The target was deoxynucleotide monophosphate kinase from Hyphomicrobiales.

Target sequence: MAERLIALSGPAGSGKSVAGSHLADTHGFTPVKFAGPLKDMVRAFYRAAGLTSEAEIERRIEGDLKEEPCKYLNGCTPRHAMQTLGTEWGRMCMGQNFWINAWARKVDSIAGPVVTDDCRFDNEAETVRAIGGDVVRLKPKVHRRKTSSHAAEAGIGEDWVTHTVKNDGTIDDLRDKLSEVVG

Starting minibinder sequence: SKLATLQANALFDFMKNKDPKKMEEDQLKGIASATGKDREIGDKYMRDMKEAGGDNVKKFEAFVAELAALS

Computed backbone of the complex, before any changes:
């Protein structure tokens, strides 16, 4: 069972990965992502399809090939495959909270503190709070007046947020603020 | 392996046709045609699916475990 649960939320460039790494490296948190179960299934798919290089799999899941047509997916991009499996299969066929429930089982299996750095939706934040976790909103320093991706950045209502951390200084300043939250 | 390809194709076909019942049927057909180590892995998957009952997360975990064992 998780000793402490911290979910990090915020737009691209807000410092979620840096914050998550700091909690893992300095405070012993185990990273567990909401998107983890889906991405692990796609990794298993690639291995079963004959792609054995872990580096090449990661280029497709997280890296520079995510937006490129993929021969292992009959010409679909990895992004499209994950969106289809995430929404059309997971949420629509298996259940609205299917991925969240898979995530929660993983978190429950971990002794010690857990950090989740991809909290983006109200139902995710609600679940974090329901099991006793904290929702930490990271705010970037950079002005965002010309962004083309607005929906994902507005994803979590204030009522779910337990802490707000402004990432307006150095990496060490962010780390210090996170250490105060862990506290 | 041949079963790994069939199980992966069942998932890929779901991405196109959005039919979970057909996906399950395709998986069963693949396992029924498997031999040797692949058959042992497929048989374990079938037992895990039966034990999962209506728990879709457990069914998902069984499927991912099958793919991992086949790779």
């Amino acid at each position: 069972m998780a000793e402490r649960l911290i979910a990090l939320s915020g737009p691209a460039g807000s410092g979620k990965s840096v914050a998550g790494s700091h909690l893992a490296d300095t405070h012993g948190f185990t990273p567990v992502k909401f998107a983890g179960p889906l991405k692990d299934m796609v990794r298993a798919f690639y291995r079963a399809a004959g792609l054995t290089s872990e580096a090449e799999i990661e280029r497709r899941i997280e890296g520079d090939l995510k937006e490129e047509p993929c021969k292992y997916l009959n010409g679909c991009t990895p992004r499209h495959a994950m969106q289809t499996l995430g929404t059309e299969w997971g949420r629509m066929c298996m259940g609205q909270n299917f991925w969240i429930n898979a995530w929660a089982r993983k978190v429950d299996s971990i002794a010690g503190p857990v950090v989740t750095d991809d909290c983006r939706f109200d139902n995710e934040a609600e679940t974090v709070r329901a099991i006793g976790g904290d929702v930490v909103r990271l705010k970037p320093k950079v002005h965002r007046r010309k962004t083309s991706s607005h929906a994902a950045e507005a994803g979590i209502g204030e009522d779910w947020v337990t802490h707000t951390v402004k990432n307006d200084g150095t990496i060490d300043d962010l780390r210090d603020k996170l250490s105060e939250v862990v506290g | 392996s041949k079963l790994a390809t069939l199980q992966a194709n069942a998932l890929f076909d779901f991405m196109k046709n959005k039919d979970p019942k057909k996906m399950e049927e395709d998986q069963l057909k693949g396992i029924a045609s498997a031999t040797g180590k692949d058959r042992e892995i497929g048989d374990k998957y079938m037992r895990d699916m039966k034990e999962a009952g209506g728990d879709n997360v457990k069914k998902f975990e069984a499927f991912v475990a099958e793919l991992a064992a086949l790779s």

All structures and effects on binding were a prediction model's estimates, presumably reasonable but never measured.

## Variant 1: p.Phe14Tyr

Phe14, in the binder's first helix, lay against target residues Glu88, Trp89 and Cys93. With tyrosine there, the variant ranked far worse than the starting design, which remained the template. No reliable binding mode emerged, possibly because the added hydroxyl would have been buried without a hydrogen-bond partner.

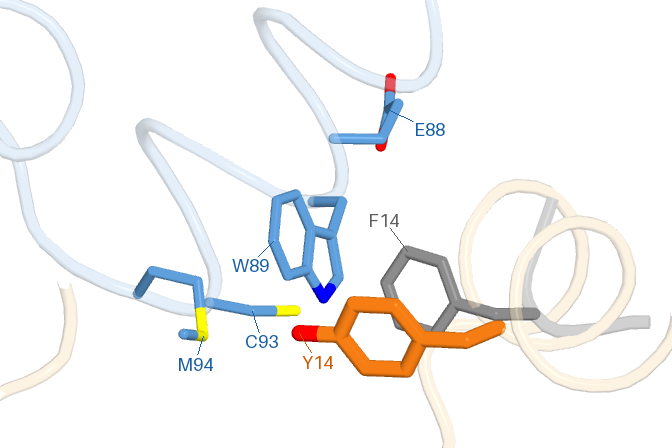
Mutation p.Phe14Tyr overlaid on the template's pose, with the old side chain gray, the new one orange, and target Glu88, Trp89, Cys93 and Met94 blue. Each close-up shows one of several predicted models, with close polar atoms joined by dashes; a bond that most other predictions lack is treated as absent in the text.

## Variant 2: p.Thr5Ile

Isoleucine replaced the binder's Thr5, a helix 1 residue that made no consistent contact with the target. This variant ranked far worse and could not be placed with confidence. The contacts did not explain the loss.

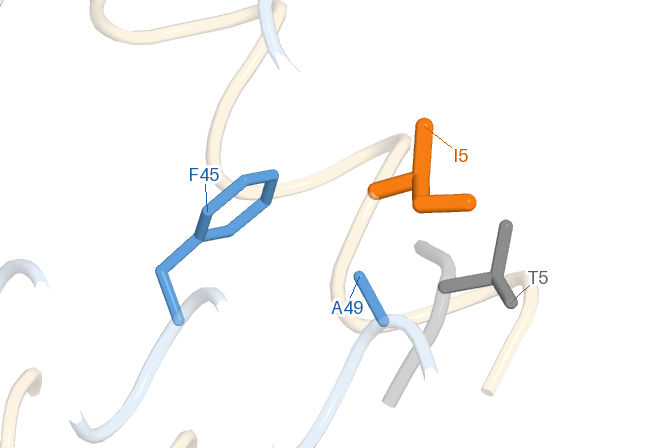
Mutation p.Thr5Ile with target Phe45 and Ala49.

## Variant 3: p.Val64Tyr

In binder helix 4, Val64 rested on the target's Met41. Its mutation to tyrosine ranked worse than the template. The geometry of the complex became uncertain, perhaps because a large aromatic ring did not fit where the compact valine had sat.

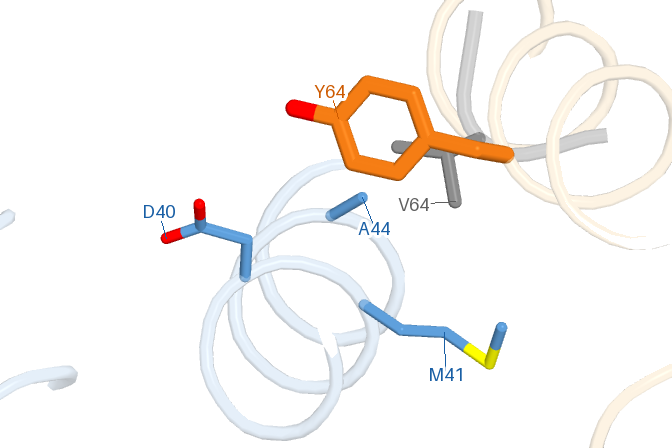
Mutation p.Val64Tyr with target Asp40, Met41 and Ala44.

## Variant 4: p.Phe60Met

Phe60 of binder helix 4 occupied a hydrophobic patch formed by target Pro37, Met41, Trp89, Phe98 and Trp99. Methionine in its place ranked far better, and this variant became the template.

Met60 kept all of those contacts except Pro37, and the binder's Asp55 gained a salt bridge with target Arg105. The flexible, still nonpolar side chain probably fitted among the target's aromatic residues more easily than a rigid ring, which may have let the neighboring binder loop settle as well.

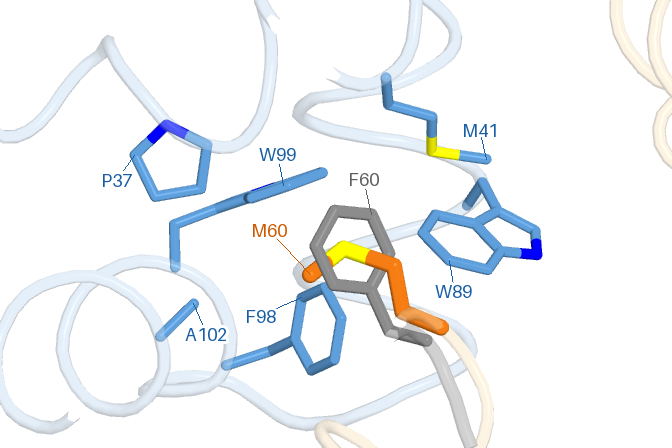
Mutation p.Phe60Met with target Pro37, Met41, Trp89, Phe98 and Trp99.

## Variant 5: p.Val57Tyr

The binder's Val57, early in helix 4, was nestled among target Phe98, Asn101, Ala102 and Arg105. Against the new template, the tyrosine variant ranked far worse. It had no dependable pose, suggesting that there was too little room for a ring against this target helix.

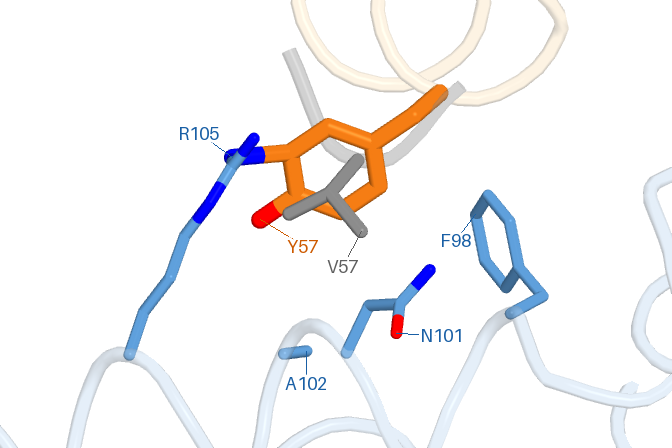
Mutation p.Val57Tyr with target Phe98, Asn101, Ala102 and Arg105.

## Variant 6: p.Lys18Phe

Lys18, in the loop after binder helix 1, touched the target's Glu88. Substituting phenylalanine gave a design that ranked far worse. Its placement was unresolved, and a plausible cause was the exchange of a positive charge for a nonpolar ring beside an acidic residue.

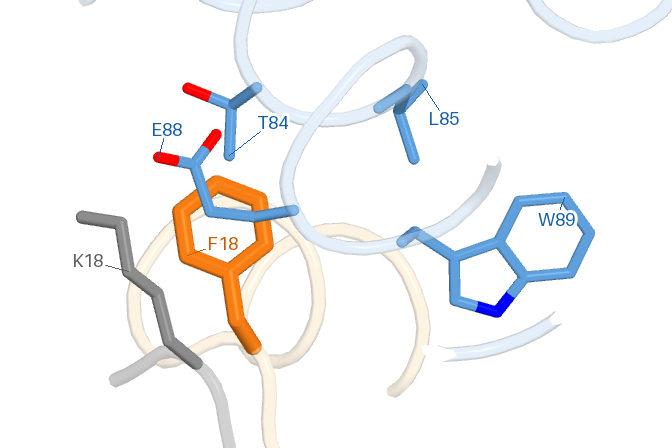
Mutation p.Lys18Phe overlaid on the template's pose, with target Thr84, Leu85, Glu88 and Trp89.

## Variant 7: p.Val57Phe

Phenylalanine was introduced at binder position 57, where valine contacted target Phe98, Asn101, Ala102 and Arg105. The result ranked far worse, with no well-defined complex. Because phenylalanine lacks tyrosine's hydroxyl, size or shape was the likelier problem for both rings.

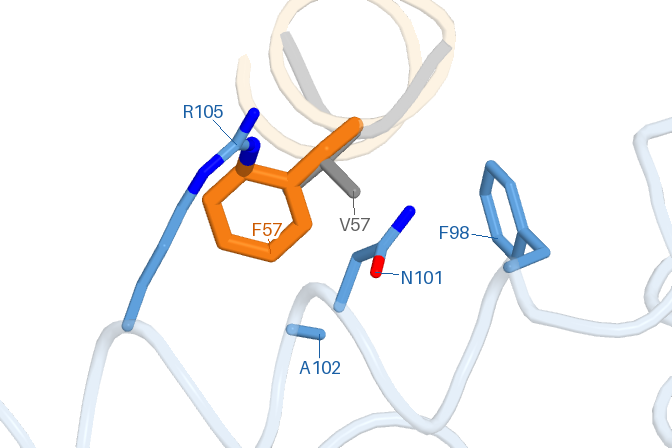
Mutation p.Val57Phe with target Phe98, Asn101, Ala102 and Arg105.

## Variant 8: p.Ser71Arg

The binder's C-terminal Ser71 touched target Arg47 and formed a hydrogen bond to the backbone of target Ala48. Arginine at this position ranked far worse. It still touched Arg47, but the hydrogen bond was gone and two positive charges now lay close together, both of which probably contributed.

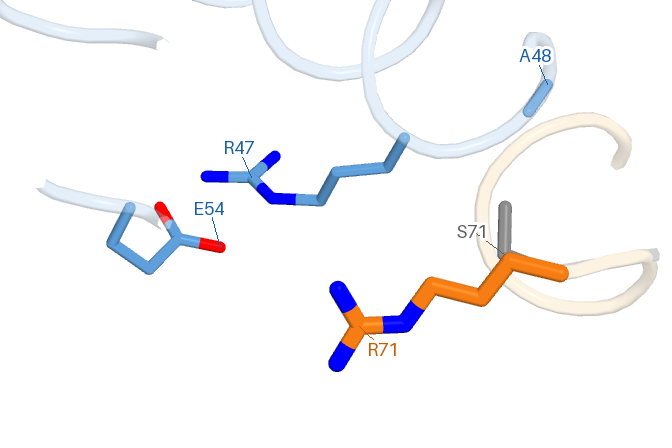
Mutation p.Ser71Arg with target Arg47, Ala48 and Glu54.

## Variant 9: p.Ala4Ile

Ala4, near the start of binder helix 1, sat against the target's Ala48. When it was enlarged to isoleucine, the design ranked far worse and lost its defined pose. Contact between two alanines implies closely spaced backbones, which a branched side chain may have forced apart.

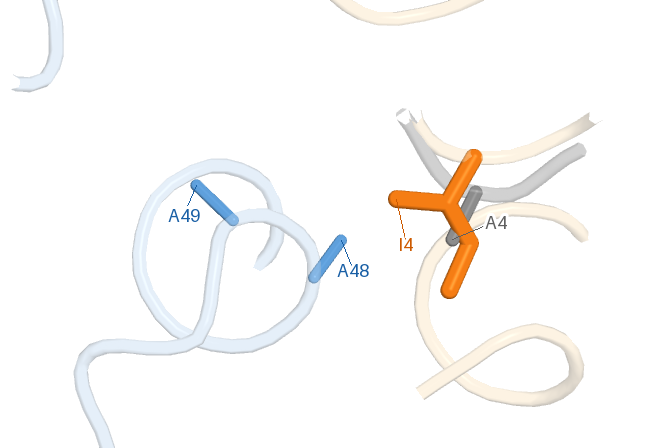
Mutation p.Ala4Ile with target Ala48 and Ala49.

## Variant 10: p.Met60Ala

This mutation shortened the binder's Met60, which reached target Met41, Trp89, Phe98 and Trp99. The variant ranked far worse, and no trustworthy arrangement was predicted. Alanine presumably left the hydrophobic patch unfilled, so the position appeared to need nonpolar volume as well as flexibility.

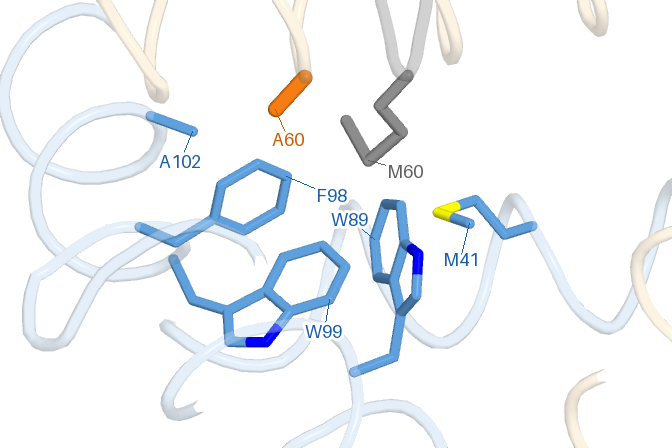
Mutation p.Met60Ala with target Met41, Trp89, Phe98 and Trp99.

## Variant 11: p.Phe12Tyr

Phe12 of binder helix 1 contacted the target's Phe45 and its loop residues Leu73 and Asn74. The tyrosine variant ranked about the same, and the template was kept. Tyr12 retained the loop contacts but not Phe45. Elsewhere, binder Asp55 lost its salt bridge with target Arg105, and binder Met60 lost contact with target Met41. The contacts did not show why these losses made so little difference.

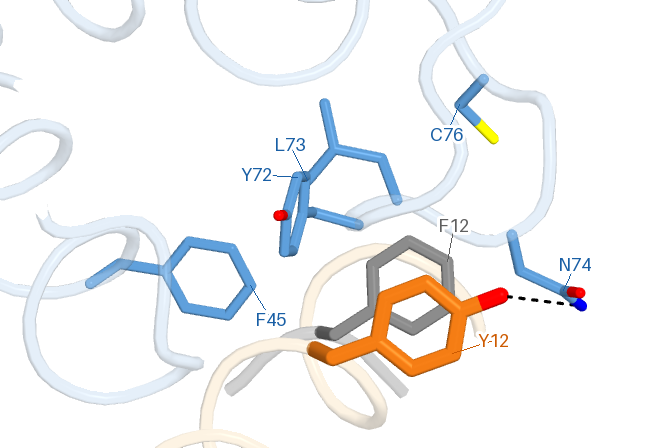
Mutation p.Phe12Tyr with target Phe45, Tyr72, Leu73 and Asn74.

## Variant 12: p.Leu67Val

Late in binder helix 4, Leu67 covered target Ala44 and Ala48. A valine there ranked far worse, leaving the binding mode in doubt. The shorter side chain may have failed to reach the two alanines, and its β-branching is also less favorable in a helix.

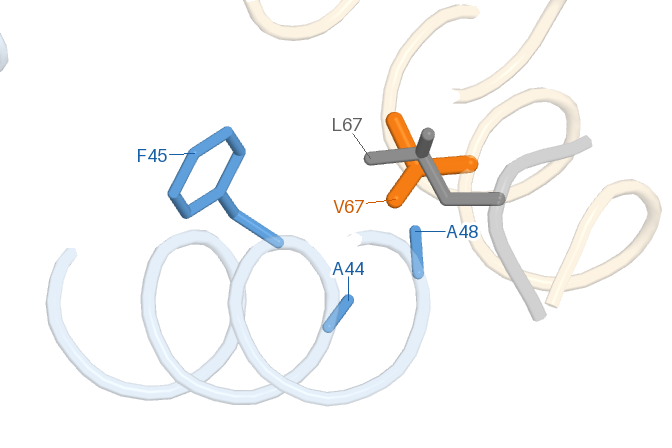
Mutation p.Leu67Val with target Ala44, Phe45 and Ala48.

## Variant 13: p.Val57Met

Methionine took the place of binder Val57 and its contacts with target Phe98, Asn101, Ala102 and Arg105. The design ranked far worse and had no clear placement. A flexible chain thus fared like the two rings, suggesting that this site called for a short side chain.

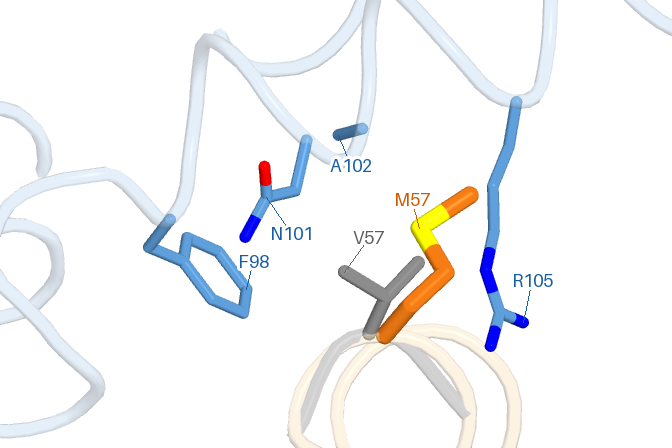
Mutation p.Val57Met with target Phe98, Asn101, Ala102 and Arg105.

## Variant 14: p.Met15Ile

In the template, Met15 of binder helix 1 lay on target Ala81 and Leu85. The isoleucine variant ranked better and was carried forward, so the template now held p.Met15Ile + p.Phe60Met.

Ile15 touched the same two residues, while binder Phe63 lost its contact with target Met41. The contacts alone did not account for the gain, although the less flexible isoleucine may have covered this nonpolar surface at a lower entropic cost.

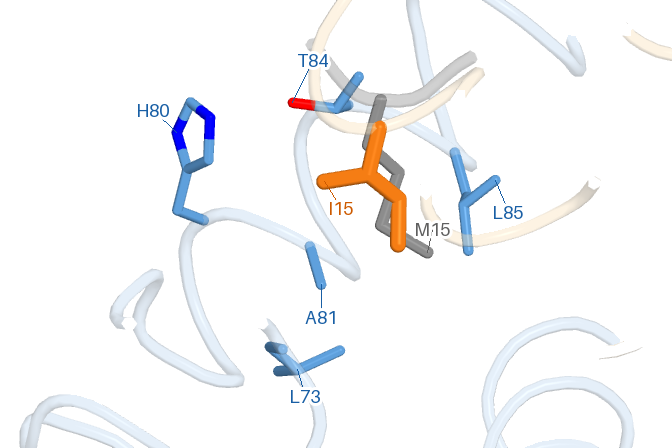
Mutation p.Met15Ile with target His80, Ala81, Thr84 and Leu85.

## Variant 15: p.Lys18Asn

The binder's loop residue Lys18, now alongside target Thr84 and Glu88, was changed to asparagine. This ranked far worse than the template, and no reliable complex was obtained. As neither a polar nor an aromatic neutral residue could stand in for lysine, its charge and reach probably mattered.

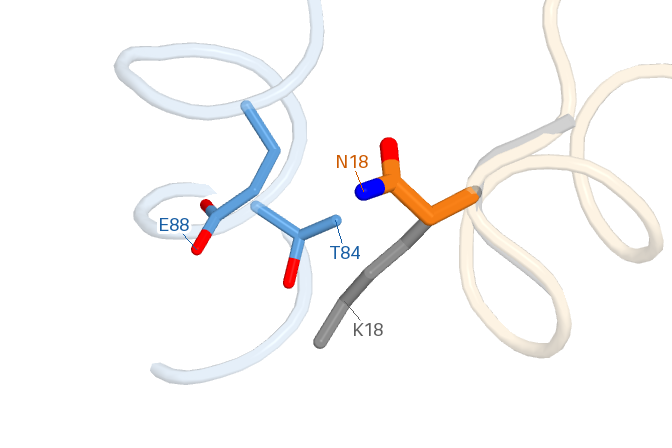
Mutation p.Lys18Asn with target Thr84 and Glu88.

## Variant 16: p.Asp55Gln

Asp55, in the loop before binder helix 4, formed a salt bridge with the target's Arg105. With glutamine instead, the design ranked far worse and its pose was uncertain. A neutral amide cannot form that ion pair, which was the likely reason.

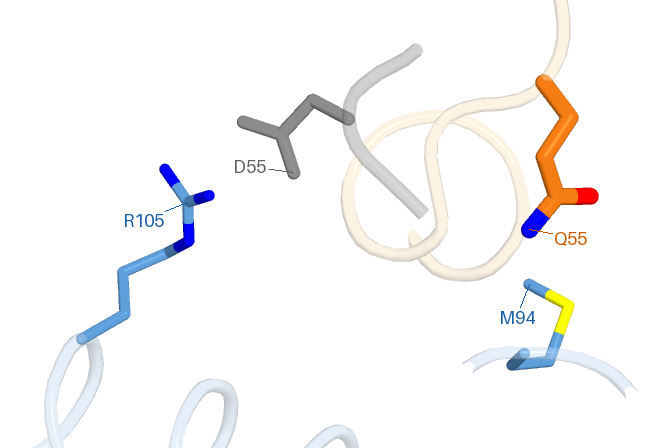
Mutation p.Asp55Gln overlaid on the template's pose, with target Met94 and Arg105.

## Variant 17: p.Lys58Asp

Lys58 of binder helix 4 only grazed the target's Arg105. Reversing its charge with aspartate produced a variant that ranked far worse and lacked a convincing pose. So slight a contact did not explain this. Aspartate may have destabilized the helix or repelled the binder's own Asp55 and Glu61.

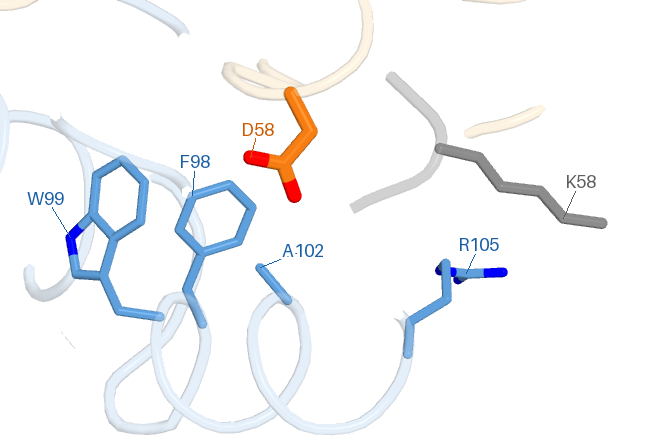
Mutation p.Lys58Asp overlaid on the template's pose, with target Phe98, Trp99, Ala102 and Arg105.

## Variant 18: p.Phe12Ala

The binder's Phe12, which extended from helix 1 to target Phe45, Leu73 and Asn74, was cut back to alanine. The variant ranked better and became the template.

Ala12 touched only Phe45, but binder Asp13 gained a hydrogen bond to target Asn74, and binder Ile15 gained a contact with target Cys76 and a backbone hydrogen bond to target His80. Binder Glu61 lost its salt bridge with target Arg105. Removing the ring, which tyrosine had preserved, probably let helix 1 draw closer to the target loop.

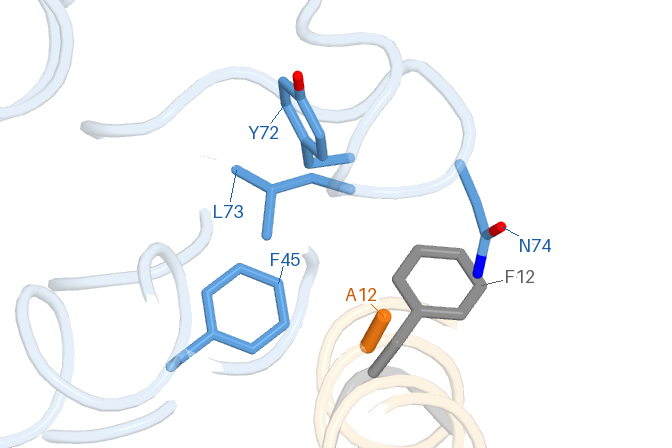
Mutation p.Phe12Ala with target Phe45, Tyr72, Leu73 and Asn74.

## Final design and target preferences

The best design overall carried p.Phe12Ala + p.Met15Ile + p.Phe60Met. It ranked far better than the start, and its interface was predicted with confidence.

Final sequence: SKLATLQANALADFIKNKDPKKMEEDQLKGIASATGKDREIGDKYMRDMKEAGGDNVKKMEAFVAELAALS

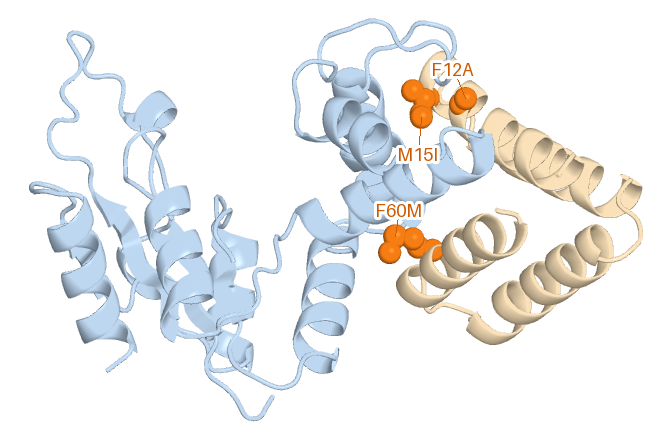
The final complex, with the target pale blue, the binder pale orange and the side chains that differ from the start as orange spheres.

The predictions favored a nonpolar face on binder helices 1 and 4, with side chains closely matched in size to the target surface. On helix 4, this meant flexible Met60 against target Met41, Trp89, Phe98 and Trp99, compact valines at binder positions 57 and 64, and Leu67 reaching target Ala44 and Ala48. On helix 1, it meant alanines at positions 4 and 12, Phe14 against target Trp89, and Ile15 on target Ala81 and Leu85.

Around that face, the predictions preferred complementary polar groups: binder Lys18 formed a salt bridge with target Glu88 in the final complex, binder Asp55 paired with target Arg105, and binder Ser71 hydrogen-bonded to the target backbone. They disfavored larger side chains at binder positions 4, 57 and 64, smaller ones at 60 and 67, a hydroxyl on the ring at 14, neutral residues at 18 and 55, and a positive charge beside target Arg47. Isoleucine at binder position 5 and aspartate at 58 were also disfavored, although the original residues made little or no contact with the target.